# Questions on a minibinder for bacteriohemerythrin

The target is bacteriohemerythrin from Desulfocurvus: MAYIEWDESLSVGVAEIDAQHRRLFELVNTLHGLCAASCPPLALLAAADEFCEYTREHFATEERYMDAHQYRGMDAHIQEHMQCSMRAVDFLGQALADDAGLRDEFLAFLREWLDTHIRGTDMGLGAYLNKRGVA

The starting minibinder is: NILKKIIKKLEKPNFSKEDVKQLLDLAKELVKEIEKDDKHPHRYDELIFFVYIIEAELDNSSEGNEAAIRFLIIVLRQIVFIIEKL

Computed backbone of the complex, before any changes:
Amino acid sequence: MAYIEWDESLSVGVAEIDAQHRRLFELVNTLHGLCAASCPPLALLAAADEFCEYTREHFATEERYMDAHQYRGMDAHIQEHMQCSMRAVDFLGQALADDAGLRDEFLAFLREWLDTHIRGTDMGLGAYLNKRGVA
Amino acid sequence: NILKKIIKKLEKPNFSKEDVKQLLDLAKELVKEIEKDDKHPHRYDELIFFVYIIEAELDNSSEGNEAAIRFLIIVLRQIVFIIEKL
């Protein structure tokens, strides 16, 4: 059973964004598996680097959609992206201290943030884009 | 200007110890410029804190050096991402 699973209830109605959300879920599941296996710090950092890089690519994709369609919610949406980026770095630094509780807290943050952001902010964007013929 | 230098150095696929020291020096210069900005000084406190933590980690252990270097690069890329949106 995967730590976080994407299903149709998470669809925002835009295929490219949904595909990227599925990939983010895969990357979080990889991080979870490494933490559960008590992996060496370098292996954890390599997976975290991949997660952070893909997350930046994904945020850039959403921001391009928002900019191209003059989405009024863009500034608030970008603020959520910035807050996640800051929190992820802070938790990653703490997780490297090899404290099992901090690793669980990091993973719980990622899981909760993704679910909340997708179901609220990203679905708002998706609905807006669907009205403009983007799917 | 300082941000552009950091971005350019981060484009490399590999980072020597000298590259890392130069990046850290540039990050510290960036922190000083941010600290002069009275408009939003507190929103950067976490970034400033991470720069100092990374400096201490690099000074502290040669055995953890590779992991510390990778963490520094991750942190700097996230810092650049955040600053570019301001």

Every structure and outcome here comes from computational prediction, and none has been confirmed by experiment.

## The binder's helices 3 and 4

Q: What happens when the binder takes K to E at position 4 in helix 1, plus F to Y at position 71 and R to K at position 77 in helix 4?

A: Computed binding goes up, and this mutant becomes the incumbent, the design on which further mutations build. Like F71, Y71 lies against the target's L92, G93 and L96, but it trades contact with L45 for a hydrogen bond to the G93 backbone. The binder's R77 sits close to the target's R56, another positive charge, whereas K77 only brushes R56 and D49. E4 makes no lasting contact. The new bond or reduced repulsion could explain the gain, but neither is tested alone.

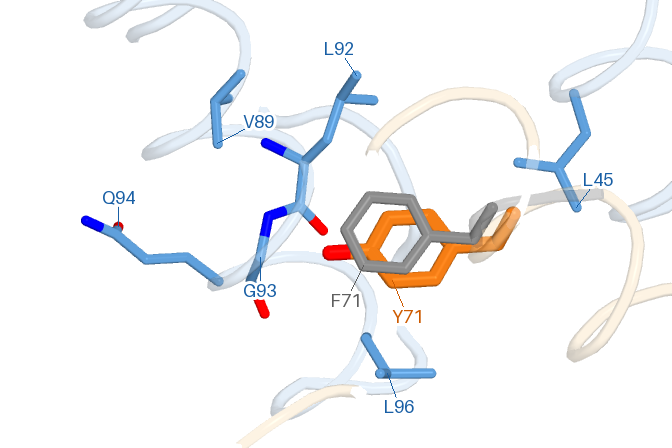
F to Y at position 71 near target L92, G93 and L96, with the old side chain gray, the new one orange and target residues blue. Dashes in these pictures mark polar contacts in a single prediction; the description keeps to bonds found in a majority of the models.

Q: How does the binder fare with R to G at position 43 in helix 3 and I to K at position 79 in helix 4?

A: The pair is predicted to be highly damaging, so the incumbent stays. Beforehand, R43 only grazes the target's Q79 and M82, and I79 has no steady partner. The mutant cannot be placed reliably on the target. Such sparse contacts explain little, though glycine may loosen the helix and lysine may disturb the binder's own packing.

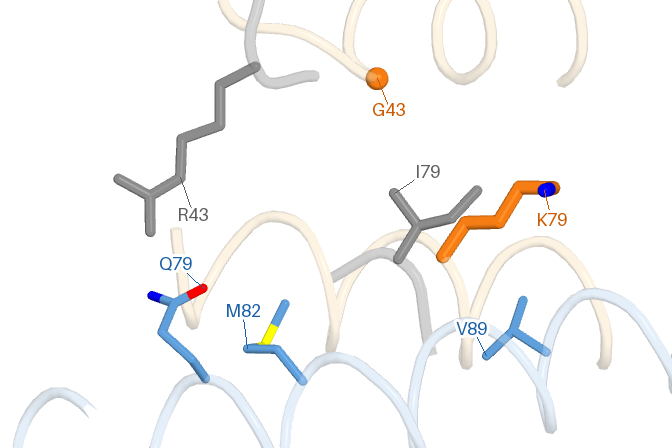
I to K at position 79 and R to G at position 43, with target Q79, M82 and V89.

Q: What about three mutations in helix 3: I to K at position 48, F to Y at position 50 and N to A at position 60?

A: They are predicted to be strongly beneficial, and all three enter the incumbent. The ring at position 50 moves from the target's V89 and D90 to M86 and V89, while positions 48 and 60 remain without steady contacts. The whole binder shifts, bringing its E46 to target M82 and its F49 to target M86, and its Y71 now hydrogen-bonds to the V89 backbone. Losses include the salt bridge from binder K85 to target E63. Better coverage of the hydrophobic methionines may outweigh these, although no single mutation can be credited.

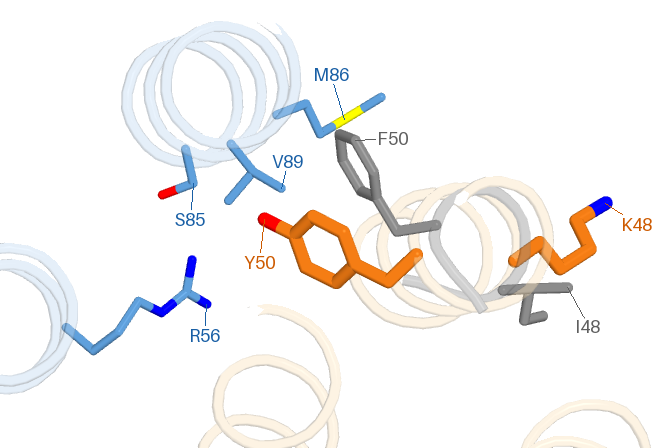
F to Y at position 50 and I to K at position 48, with target M86 and V89 and the old binder laid onto the new pose.

## Around the target's M86, V89 and L96

Q: What follows from F to L at position 49, Y to F at position 71 and V to F at position 75?

A: Computed binding goes down sharply, and the mutant is dropped. L49 loses the hold that F49 has on the target's M86. Lacking a hydroxyl, F71 makes no hydrogen bond to the target's V89 backbone, while the bulkier F75 still touches only V89. The binder shifts, perhaps through both lost anchoring and crowding.

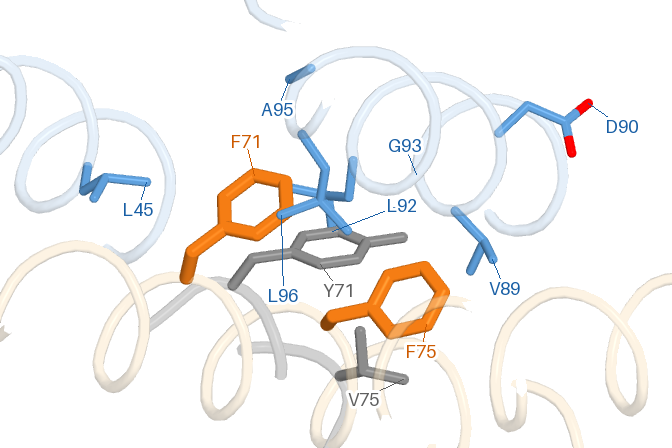
Y to F at position 71 and V to F at position 75, near target L45, V89, L92 and L96.

Q: Suppose we take E to M at position 46, A to D at position 67 and V to I at position 75?

A: This set is predicted to be severely deleterious, and no dependable complex emerges. In the incumbent, E46 rests on the target's M82 and M86, and V75 on its V89. A67, in helix 4, skims the target's P41, L42, L45 and L96. A charged aspartate plausibly suits that oily patch poorly, though the other mutations may contribute.

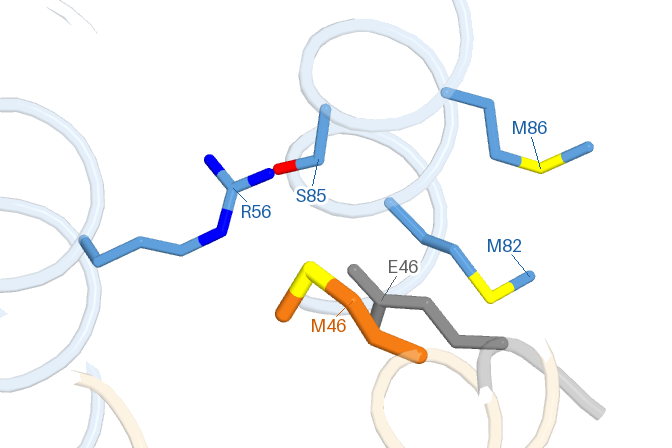
E to M at position 46, with target R56, M82 and M86.

Q: And R to G at position 43, with F to W at position 49 and A to L at position 67?

A: A large drop in computed binding leaves the incumbent in place. L67 does settle against the target's P41, L42 and L45. However, G43 removes the salt bridge that R43 now makes with target E63, W49 loses target M86, and the binder shifts. A locally sensible contact may be unable to offset losses elsewhere.

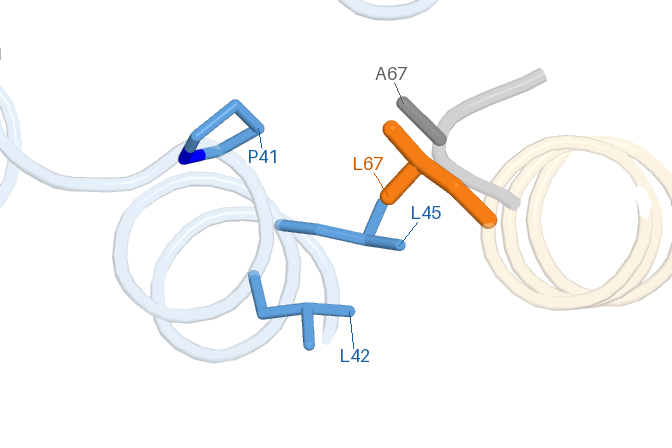
A to L at position 67 beside target P41, L42 and L45.

Q: What do Y to Q at position 71 and F to W at position 81, both in helix 4, do?

A: They are predicted to be very damaging. Q71 hydrogen-bonds to the target backbone at L92 and G93 instead of V89, but offers no aromatic face. W81 keeps the target's R56 and exchanges E57 and A60 for F59 and S85. As the binder moves, its E46 and F49 leave the target's methionines, suggesting that new hydrogen bonds need not compensate for lost packing.

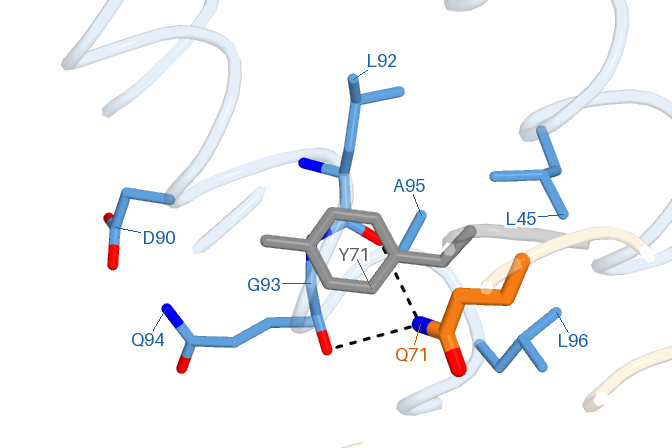
Y to Q at position 71 among target L45, L92, G93 and L96.

## The target's R56 and the surrounding surface

Q: How does helix 4 respond to E to F at position 66 and Q to L at position 78?

A: Computed binding goes far down, and the mutant's placement is uncertain. In the incumbent, E66 lies against the target's L42 and Q78 against its R56. Both mutations replace polar side chains with hydrophobic ones. Leucine may be a poor neighbour for a charged arginine, but there is no trustworthy structure to check this against.

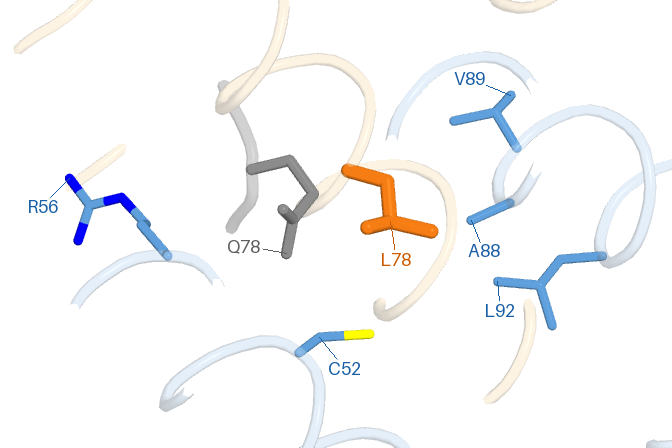
Q to L at position 78, with target C52, R56 and V89.

Q: What comes of F to V at position 49, F to V at position 81 and I to R at position 82?

A: The combination is predicted to be strongly deleterious, with no reliable binding arrangement. Small valines replace the rings that cover the target's M86 (from position 49) and its R56, E57 and A60 (from position 81). I82 has no steady partner in the incumbent, but arginine there could bring positive charge near the target's R56.

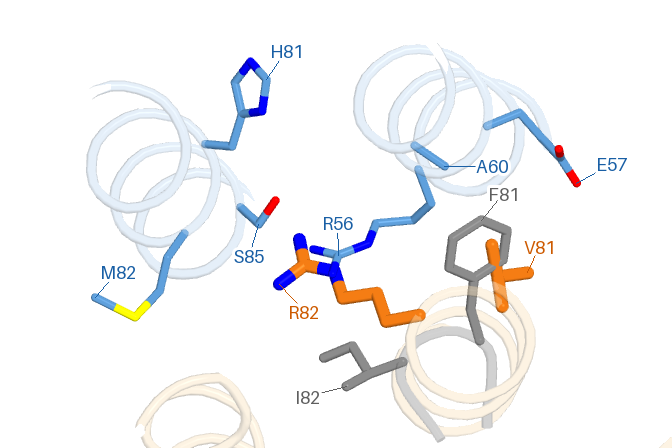
F to V at position 81 and I to R at position 82, laid onto the earlier pose near target R56, E57 and A60.

Q: Where do F to W at position 49, E to K at position 66 and K to Y at position 77 lead?

A: Computed binding falls steeply, and how the mutant would sit is unresolved. The incumbent's K77 forms a salt bridge with the target's D49, which tyrosine cannot reproduce. The other mutations enlarge the ring beside target M86 and reverse the charge beside target L42, so any of the three could matter.

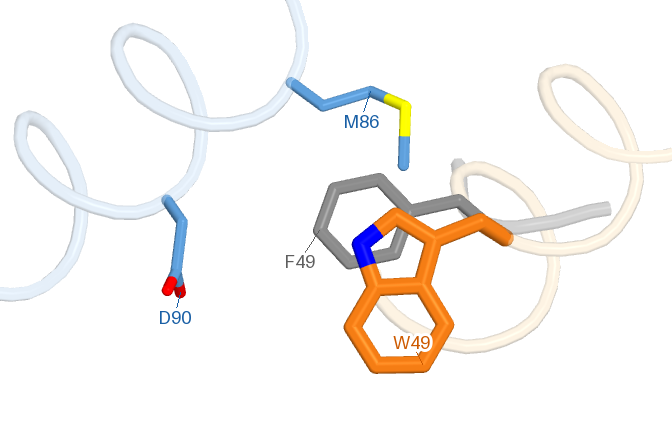
F to W at position 49, laid onto the earlier pose beside target M86 and D90.

Q: What is the effect of Y to V at position 50 together with F to Y at position 81?

A: It is predicted to be heavily damaging. Y81 gains a hydrogen bond to the target's E63, but V50 hardly reaches target V89, whereas Y50 covers both V89 and M86. In the shifted complex, binder E46 also leaves M82 and binder F49 leaves M86. The added bond seems poor compensation for helix 3's lost packing.

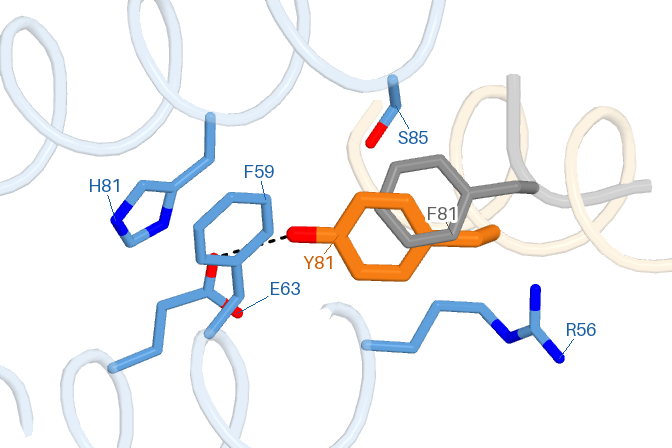
F to Y at position 81 near target R56, F59 and E63, with the old binder laid onto the new pose.

Q: How about R to Y at position 43 and Y to N at position 52, both in helix 3?

A: Computed binding goes down a long way. Y43 leans on the target's M86 in place of R43's salt bridge to E63, while the binder's F49 and Y50 both lose M86, as though displaced. Position 52 has no steady target contact in either design, so any effect there is probably indirect.

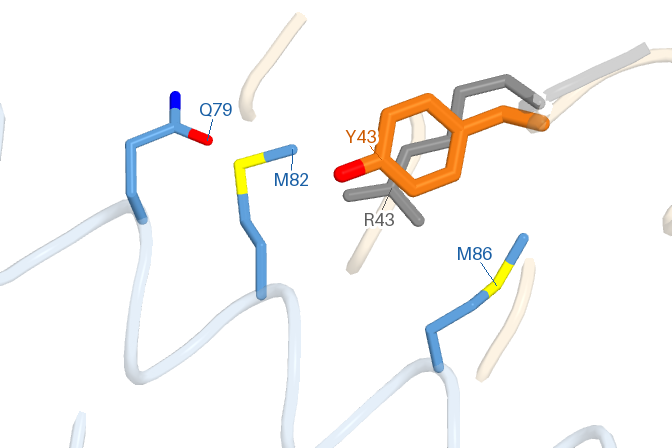
R to Y at position 43 near target Q79, M82 and M86, with the old binder superposed on the new pose.

## The flanks near the target's L45 and Q79

Q: What results from Y to W at position 50, Y to P at position 71 and Q to N at position 78?

A: The mutant is predicted to be highly deleterious, and it sits differently altogether. W50 leaves the target's M86 and V89 for D90, G93 and Q94. N78 hydrogen-bonds to target D49 and R56, where Q78 simply rests against R56. P71 touches target L42 and L45 but loses the tyrosine's contacts, and proline may also distort helix 4.

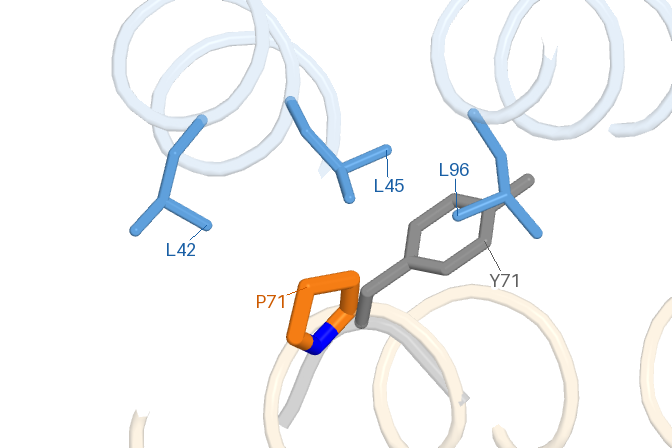
Y to P at position 71 near target L42, L45 and L96, with the old binder laid onto the new pose.

Q: What if helix 4 takes A to V at position 67 and K to H at position 85?

A: The pair is predicted to be advantageous, and this mutant becomes the incumbent. Where alanine only skims the target's P41, L42, L45 and L96, valine nestles against them all. Neither K85 nor H85 holds a steady contact. Better filling of the hydrophobic patch is therefore the likelier explanation, although the mutations are not tested separately.

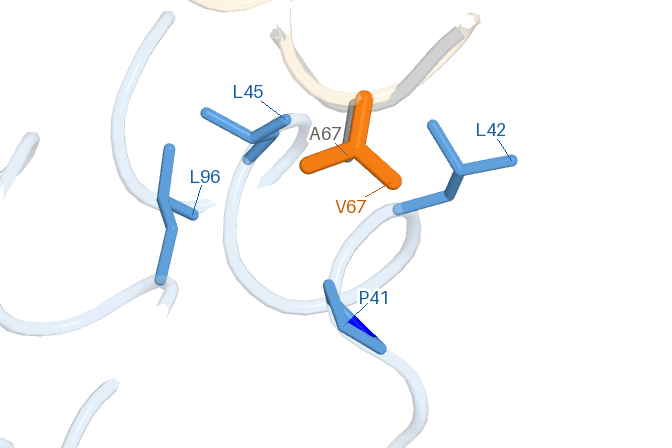
A to V at position 67 among target P41, L42, L45 and L96.

Q: How do H to F at position 42 and D to E at position 45 in helix 3 fare alongside I to M at position 74 in helix 4?

A: Computed binding goes down sharply, so none is kept. F42 gives up histidine's hydrogen bond to the target's Q79 and moves to M86, while position 45 stays unengaged. M74 retains isoleucine's contacts with target L45, D49 and L92 but swaps C52 for A48. The binder shifts, breaking the salt bridges from its R43 to E63 and from its E46 to R56.

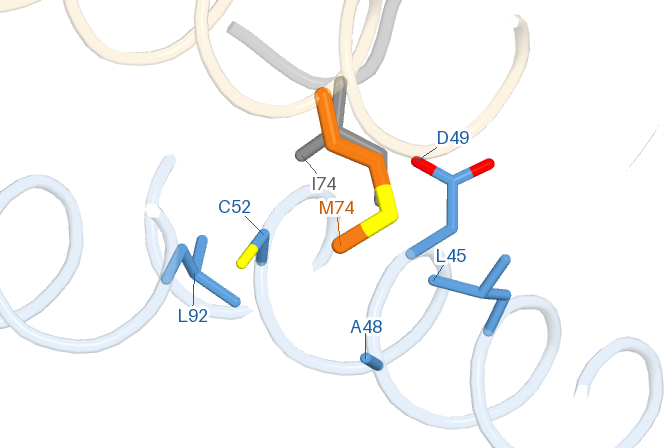
I to M at position 74 among target L45, A48, D49, C52 and L92.

Q: What if H to F at position 42 and D to E at position 45 come instead with R to Q at position 70?

A: This set is predicted to be neutral, and the incumbent stays. F42 loses the hydrogen bond but lies against the target's Q79 and M82, and E45 grazes M82. Q70, in helix 4, touches target L42 just as R70 does. Since the shared mutations are tolerated here, methionine at position 74 is the likely cause of the previous drop, unless Q70 masks a cost.

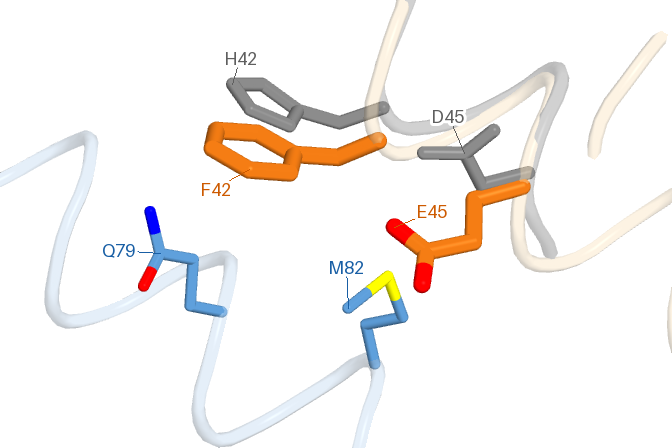
H to F at position 42 and D to E at position 45, with target Q79 and M82.

Q: What happens with E to G at position 46 and I to M at position 53, both in helix 3?

A: They are predicted to be severely damaging and are discarded. G46 loses glutamate's salt bridge to the target's R56 and its contact with M82 and M86. M53 loses isoleucine's light touch on target V89. The binder shifts, and its H42 and R43 lose their bonds to Q79 and E63. Glycine may both remove an anchor and make the helix more flexible.

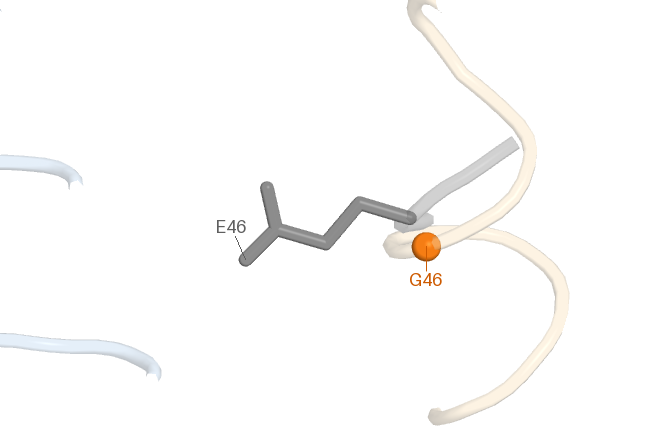
E to G at position 46, with the old binder laid onto the new pose.

## The whole interface

The best design is the incumbent carrying E4, K48, Y50, A60, V67, Y71, K77 and H85, with a confidently modelled interface and computed binding far above the start.

Its sequence is: NILEKIIKKLEKPNFSKEDVKQLLDLAKELVKEIEKDDKHPHRYDELKFYVYIIEAELDASSEGNEVAIRYLIIVLKQIVFIIEHL

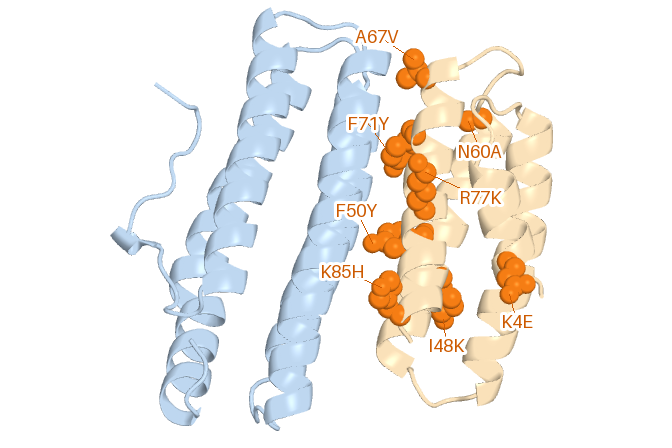
The final complex, with the target pale blue, the binder pale orange and side chains that differ from the start as orange spheres.

On helix 4, the predictions favor compact hydrophobic side chains facing the target's leucines: valine at position 67 against L42, L45 and L96, and isoleucine at position 74 against L45, C52 and L92. They favor tyrosine at position 71, which combines ring packing with a hydrogen bond to the target backbone. Glutamine at position 78 and phenylalanine at position 81 lie against the target's R56.

On helix 3, they favor the aromatic F49 and Y50 over the target's M86 and V89 patch. Complementary charges complete the interface, pairing binder R43, E46 and K77 with target E63, R56 and D49, respectively.

The predictions disfavor mutants that put glycine or proline in these helices, place charge against the leucine patch, resize the aromatic anchors or give up salt bridges. Because the mutations come in groups, each of these preferences remains an inference.